The target was a protein from Salmonella enterica that contains a prophage tail fiber N-terminal domain. Its site combined strands and loops (including L9–T13 and L62–V72), a helical stretch around L86–G91, the segment A92–V98, and a helix spanning A102–S121. The binder was a 67-residue minibinder with two helices.

Target sequence: MPVVISGVLKDGTGKPVQGCTVTLTARKNTATVIVNTVASENPDEAGRYSMNMEPGRYSVSLFTEGYPPSRVGDITVYEDSLPGTLNDFLGAVSEDDVRPDALKRFEDMVAEVARQTDEASRNATAAGQASGKAQTSANQAAESATAAANVAGAAAASATQAASSAASAESSAGTATT

Starting binder: SIAQILIKLGFLIEIAERIIRYLRRMLRRIRRRRRRGGHGDDDERRILELIERYERALERAAAIAAR

Here is the predicted structure of the unmutated complex.
């Protein structure tokens, strides 16, 4: 009988994550189960998943459109497995999981996540610095535009004053000739 | 993807917590056997080392999550 695996897909802080697809690939015959997480404005529904699994051993991967699949681990489903979350199955511990090579693989996965996080942080910092430079340049351009407008205004005022003075001089010269 | 990184981090944290709990249960069983006159010094030492390594990995993952 199929075993139900269901729950809410969450990040390391416990927040639901939507917009990801979970792919389970049977190791014996490469049969693939594809499960989409629910995308919803309702917080109670966001990130939910549910799947019915036949007994077997599966490789679990995450897929987000536009990015390569990311492997998260393996699960084993037994005929007598109880229903549970994907975390329950990924976290099921056996004698094999405490061998030195399994520990080494786990440590390597944590190191890989650390590297990916550092790279993302560096990219975010670089983007922030570029944005800051762009804002500074925009502010300087606005200041220059304001300065240019002020100079133009002053020049227009001077031209107006000169025209008024000339008109007054013309009138005074015309009045004097009578 | 940031979403993929965050989800993997969540799984790694929970997996580490479960493995540590399992290892601590094994440690209690080994200590009970030793009190009853069984052998187990090397087994206890190995389990304690595994716990320490998984705890370090968990701490690293938790530090990443806090950033």
């Amino acid at each position: 009988m199929p075993v139900v695996i269901s729950g809410v897909l969450k990040d390391g802080t416990g927040k639901p994550v939507q917009g990801c697809t979970v792919t389970l690939t049977a190791r014996k015959n490469t049969a693939t189960v594809i499960v989409n997480t629910v995308a919803s404005e309702n917080p109670d529904e966001a990130g939910r998943y549910s799947m019915n699994m036949e007994p077997g051993r599966y490789s679990v991967s995450l897929f987000t459109e536009g990015y390569p699949p990311s492997r998260v681990g393996d699960i084993t489903v037994y005929e007598d497995s109880l229903p549970g979350t994907l975390n329950d199955f990924l976290g099921a511990v056996s004698e094999d999981d405490v061998r030195p090579d399994a520990l080494k693989r786990f440590e390597d996965m944590v190191a890989e996540v650390a590297r990916q996080t550092d790279e993302a942080s560096r990219n975010a910092t670089a983007a922030g610095q570029a944005s800051g430079k762009a804002q500074t340049s925009a502010n300087q351009a606005a200041e220059s535009a304001t300065a240019a407008a002020n100079v133009a205004g002053a020049a227009a005022a001077s031209a107006t004053q000169a025209a008024s003075s000339a008109a007054s001089a013309e009138s005074s010269a015309g009045t004097a000739t009578t | 993807s940031i979403a993929q990184i965050l989800i993997k981090l969540g799984f790694l944290i929970e997996i580490a917590e479960r493995i540590i709990r399992y290892l601590r249960r094994m440690l209690r069983r080994i200590r009970r056997r030793r009190r009853r006159g069984g052998h187990g010094d090397d087994d206890e030492r190995r389990i304690l080392e595994l716990i320490e390594r998984y705890e370090r990995a968990l701490e690293r993952a938790a530090a990443i999550a806090a950033r």

All structures and binding effects were computed by prediction, so they are plausible estimates and not measurements. Each design made substitutions in the current lead, initially the starting binder, and was compared with it.

## Design 1: L6Q+I7A

For target binding, L6Q+I7A was predicted to be detrimental. In the binder's first helix, L6 had rested against target D11 and formed a backbone hydrogen bond with G12, while I7 sat among target L9, V17, C20 and L62. The variant could not be placed reliably. Alanine would leave that hydrophobic patch largely uncovered, but the substitutions were not separated here.

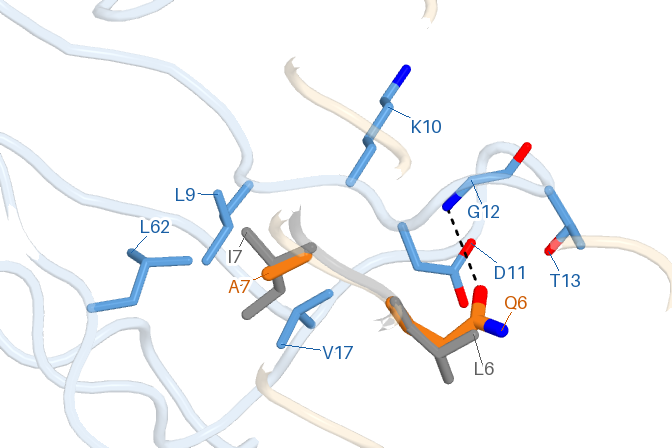
Binder substitutions I7A and L6Q near target L9, D11, G12, V17 and L62, with old side chains gray, new ones orange and target residues blue. Dashes in these pictures mark polar contacts in a single prediction; the text counts only contacts that most of the models share.

## Design 2: Y22K+L23M

With Y22K+L23M, predicted binding dropped sharply. Binder Y22 had lain against target V93 and V98, and L23 against V98. The new binding mode was uncertain, although exchanging an aromatic ring for a charged chain beside these valines plausibly contributed.

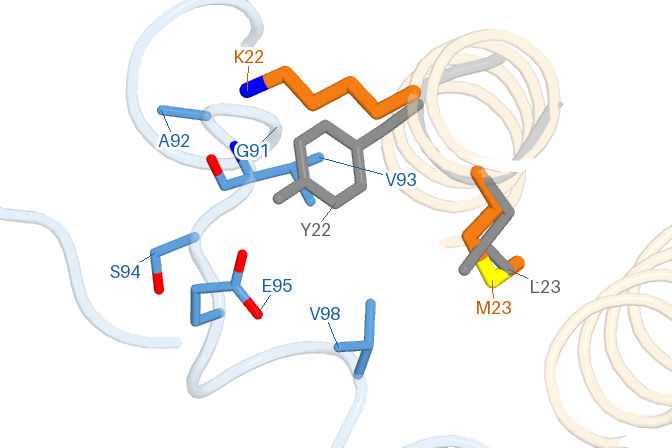
Y22K and L23M, overlaid on the earlier design's pose, near target V93, S94 and V98.

## Design 3: I15M

I15M compromised predicted affinity. Binder I15 had bridged target L90 and F106, from separate helices. Methionine is also hydrophobic, though more flexible, and without a dependable model of the complex the decline remained unexplained.

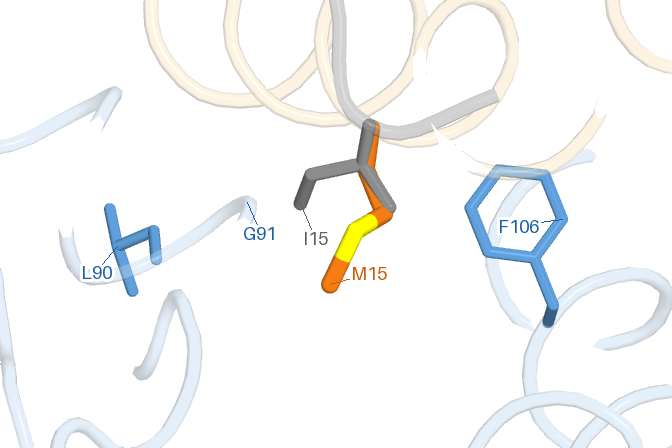
I15M beside target L90, G91 and F106.

## Design 4: Q4V+Y54F

In binding terms, Q4V+Y54F was predicted to be strongly detrimental. Binder Q4 had hydrogen-bonded to the backbone of target L62 and P68. Y54, in the binder's second helix, had bonded to the target's D97 backbone and contacted L103 and F106. No trustworthy pose emerged. Both substitutions removed polar side-chain groups, and either could have been responsible.

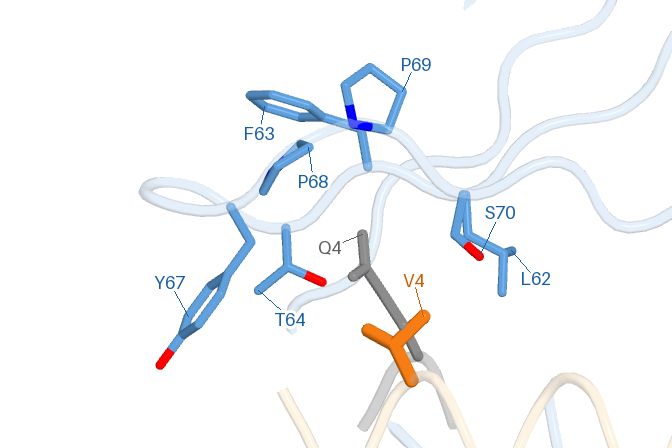
Q4V, overlaid on the earlier design's pose, near target L62, T64, P68 and S70.

## Design 5: F11V+R18K

Modelled binding fell with F11V+R18K. Binder F11 had occupied a largely hydrophobic pocket formed by target L9, V72, L86, N87 and L90, while R18 made a salt bridge with target D88. The variant's contacts were unresolved. Valine probably underfilled the pocket, and lysine, despite keeping the charge, has less reach than arginine.

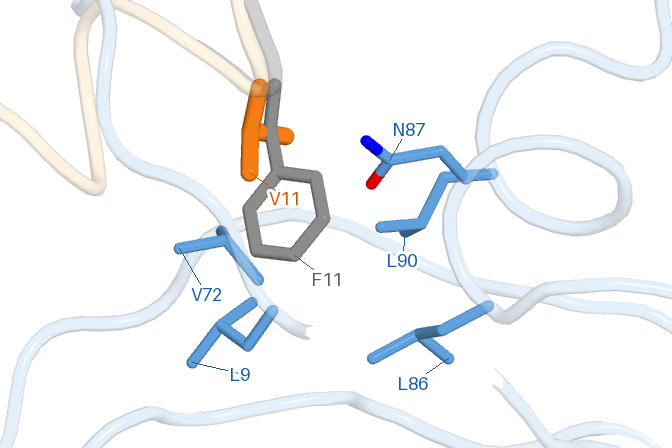
F11V among target L9, V72, L86, N87 and L90.

## Design 6: L6Q

L6Q alone spared predicted affinity, and the current lead was retained. Glutamine lost the contact with target D11 but kept the backbone bond to G12, which needs no particular side chain. Some contacts elsewhere, including binder Q4's bond to target L62, also disappeared. This tolerance implicated I7A in the decline of design 1.

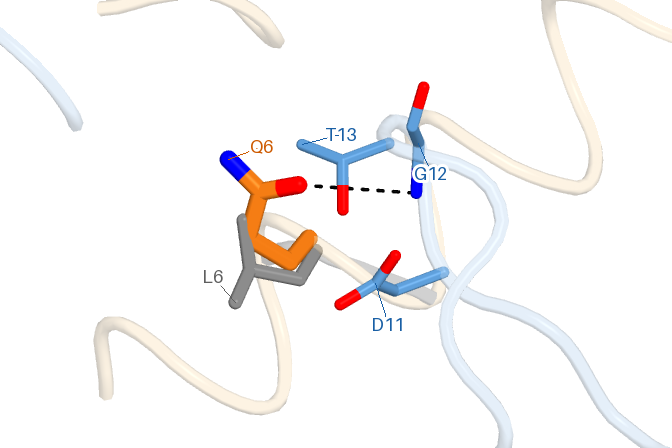
L6Q beside target D11, G12 and T13.

## Design 7: R18Q

R18Q was computed to be detrimental to binding. Binder R18 had paired with target D88 and lain against G91. Although the variant's placement was uncertain, neutral glutamine cannot form a salt bridge, suggesting that arginine's charge or reach mattered.

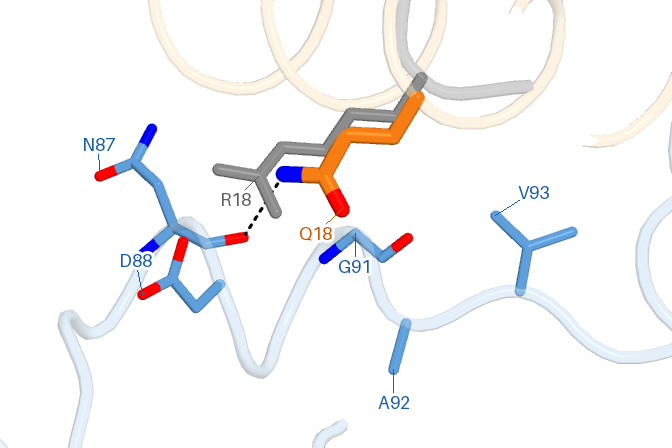
R18Q near target N87, D88 and G91.

## Design 8: E14D+A61L

With E14D+A61L, predicted binding rose substantially, and this design became the current lead. Binder D14 preserved the hydrogen bond to target N87 with a shorter side chain. In the second helix, A61 had only grazed target V110, whereas L61 packed against both F106 and V110; binder L12 meanwhile lost its V110 contact. Added hydrophobic burial was a plausible explanation, but neither substitution was tested alone.

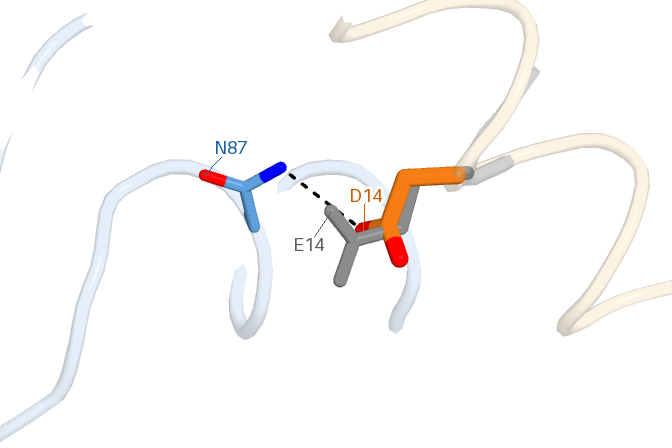
E14D beside target N87.

## Design 9: I64L

I64L boosted predicted affinity and was carried into the current lead. Near the end of the binder's second helix, both isomers contacted target A114 and T117, while binder R67 gained a hydrogen bond to target S121. Leucine's shape or greater helix propensity may have seated this end better.

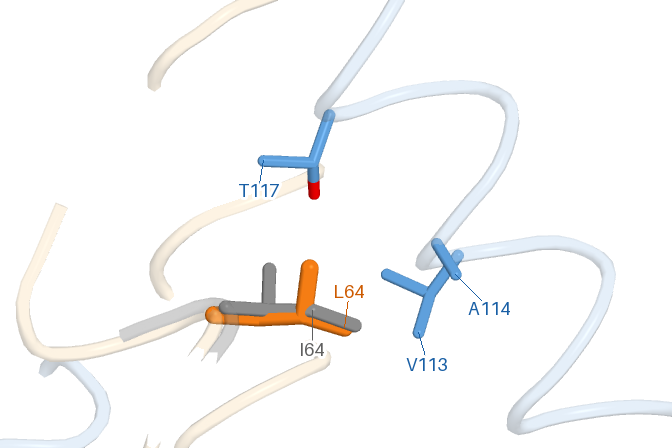
I64L beside target V113, A114 and T117.

## Design 10: L12M+L61W

The predicted effect of L12M+L61W on binding was strongly detrimental. Binder L12 had contacted target F106 and M109, and L61 had contacted F106 and V110. The variant had no reliable arrangement on the target. Tryptophan may have crowded the helix packing, although methionine could also have contributed.

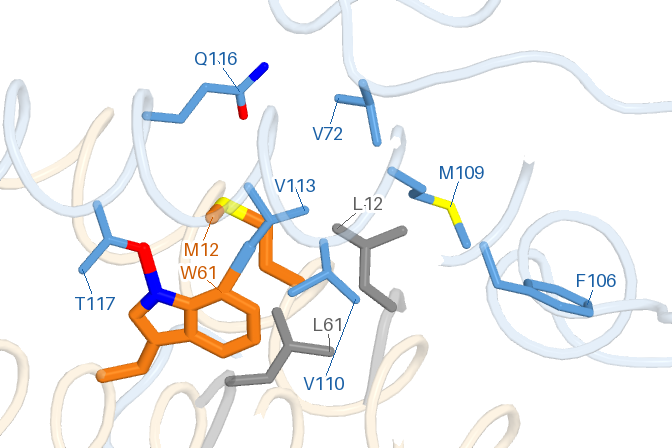
L12M and L61W near target F106, M109, V110 and V113.

## Design 11: A16I+R18Y

Given A16I+R18Y, computed binding dropped steeply. Binder A16 had sat against target F106, where a branched side chain might not fit, and tyrosine removed the charge with which R18 engaged target D88. Both explanations were tentative because the complex was poorly defined.

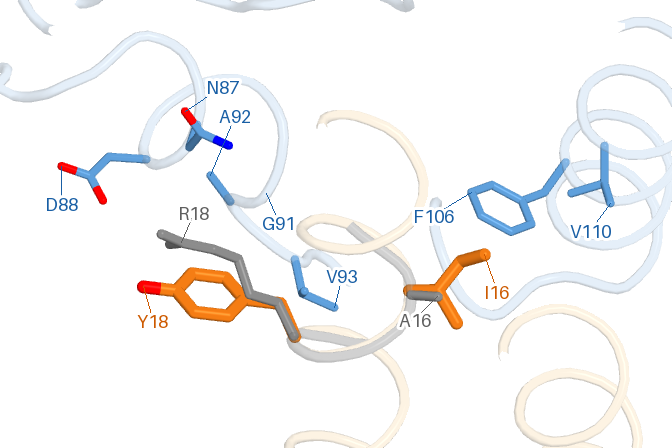
R18Y and A16I, overlaid on the earlier design's pose, near target D88, G91 and F106.

## Design 12: F11L+R18H

F11L+R18H severely compromised predicted affinity. Binder L11 still reached target V72 and L90 but lost L9, L86 and N87. H18 remained against target G91 without the D88 salt bridge. A less completely filled pocket and a missing charge pair were consistent with earlier results at these positions, though their shares could not be separated.

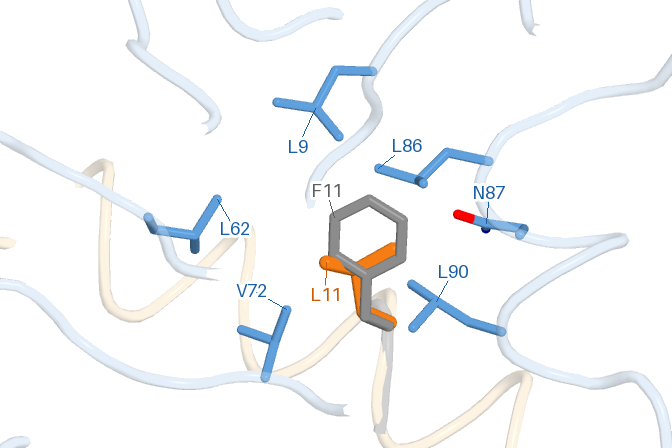
F11L among target L9, V72, L86, N87 and L90.

## Design 13: Q4D+I15T

For binding, Q4D+I15T was predicted to be highly detrimental. The new contacts could not be established. Aspartate is shorter than binder Q4 and lacks the amide that could donate hydrogen bonds to the target backbone at L62 and P68. Threonine at binder position 15 would offer less hydrophobic surface to target L90 and F106.

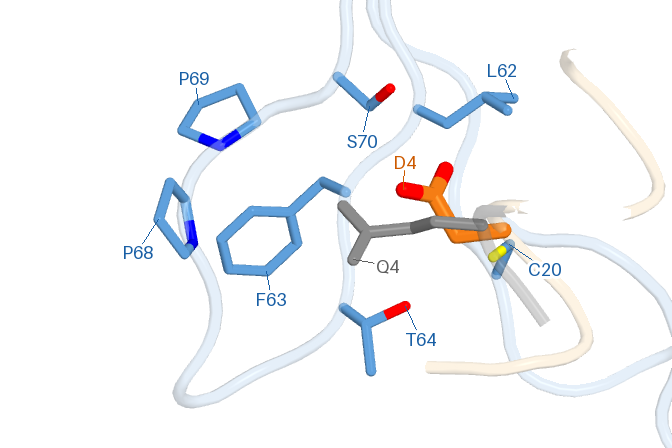
Q4D, overlaid on the earlier design's pose, near target C20, L62, T64, P68 and S70.

## Design 14: L6Q+I19K

With L6Q+I19K, modelled binding rose, making this design the current lead. Binder I19 had made only marginal contact with target V93, whereas K19 formed a salt bridge with D97 and a hydrogen bond to the A92 backbone. Binder Q6 kept the contact with target D11 and bonded to the G12 backbone, and binder Y22 gained a bond to the target's S94 backbone. Because L6Q had been neutral on an earlier lead, lysine was the likelier contributor, although it was not tested alone.

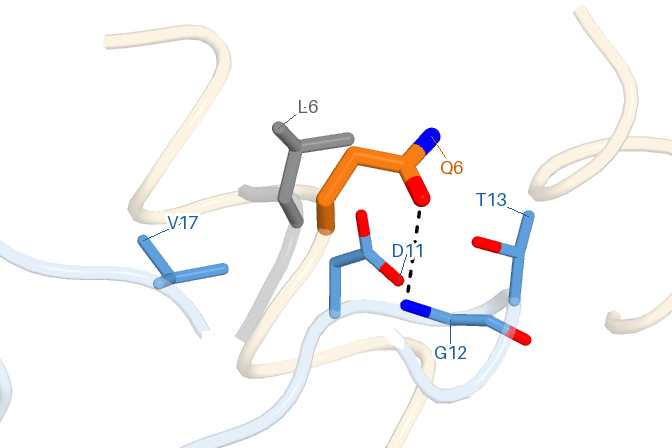
L6Q beside target D11, G12, T13 and V17.

## Design 15: I15M

On this background, I15M spared predicted affinity and was not adopted. Methionine kept isoleucine's contacts with target L90 and F106, although binder K19 and Y22 lost their bonds to the target backbone. The contrast with design 3 suggested that tolerance depended on the surrounding interface.

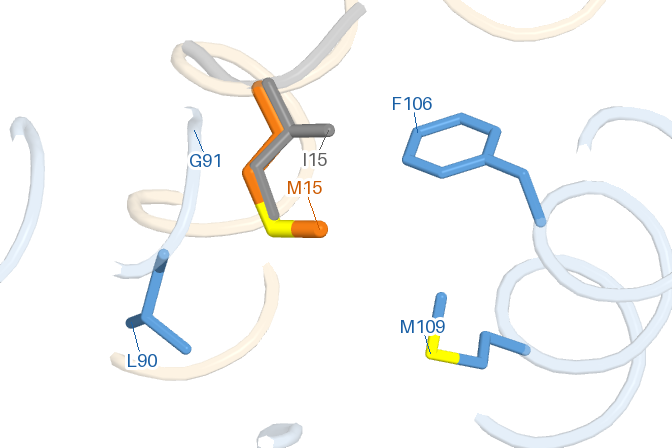
I15M near target L90, F106 and M109.

## Design 16: I2R+E52R

I2R+E52R was predicted to be neutral for binding, leaving the current lead in place. Binder I2 had only brushed target A120, and arginine likewise skimmed T117, A120 and S121. Binder position 52 made no persistent target contact with either side chain. Both positions thus appeared peripheral.

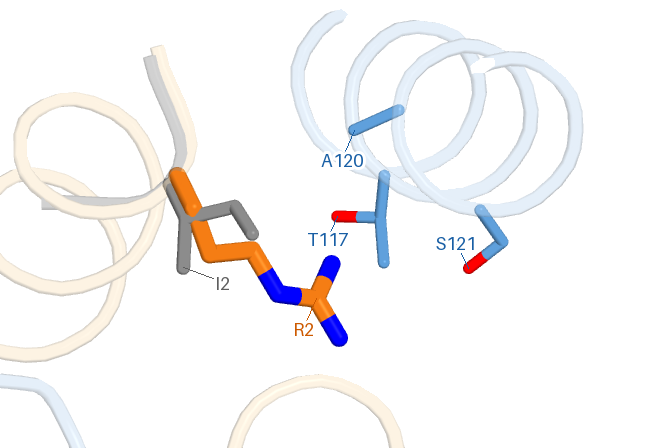
I2R near target T117, A120 and S121.

## Design 17: Y54H+L64I

Predicted binding dropped with Y54H+L64I. Binder H54 retained the contact with target L103 but lost the one tyrosine had made with F106. I64 still contacted target A114 and T117, yet it reversed the favorable substitution of design 9. Both the smaller ring and this reversion may therefore have contributed.

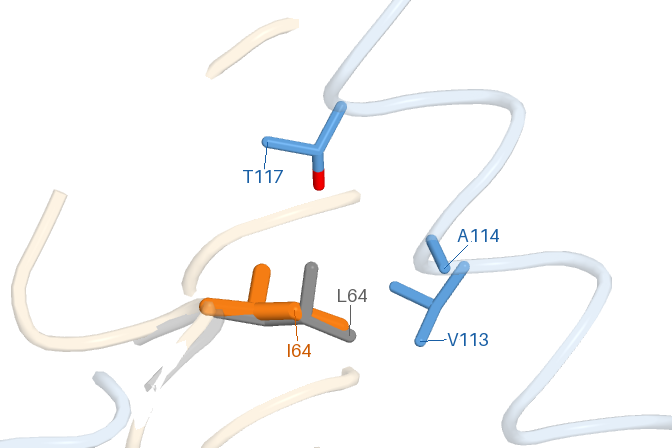
L64I beside target V113, A114 and T117.

## The resulting binder

Design 14 was the best overall, carrying L6Q+E14D+I19K+A61L+I64L. Its predicted binding was far better than that of the starting binder, and its interface was modelled with confidence.

Final binder: SIAQIQIKLGFLIDIAERKIRYLRRMLRRIRRRRRRGGHGDDDERRILELIERYERALERLAALAAR

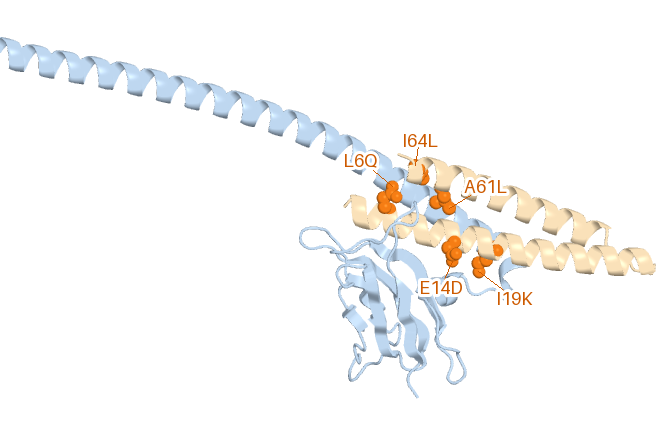
The final complex, with the target pale blue, the binder pale orange and side chains that differ from the start shown as orange spheres.

## What the predictions favored

The predictions favored a hydrophobic core spanning both binder helices. Binder I7 covered the patch around target V17 and L62, F11 filled the pocket around V72, L86 and L90, and I15 bridged L90 and F106. Binder L12, Y54, L61 and L64 lined the target helix from L103 to T117, with the small A16 against F106. Leucine was preferred over isoleucine at position 64, while methionine at 15 was at best neutral.

Around this core, the favored polar residues had specific partners: binder Q4 with the target backbone at L62 and P68, D14 with N87, R18 with D88, and K19 with D97. Binder Y22 supplied an aromatic contact with target V93. Binder positions 2, 6 and 52 tolerated the replacements tried.

The predictions argued against replacing R18, as every design that did so fared worse. They also disfavored designs with smaller side chains at binder positions 4, 7, 11 or 54, threonine at 15, lysine at 22, or added bulk at 16 or beyond leucine at 61. Those substitutions were made in pairs, so their individual costs remained inferences.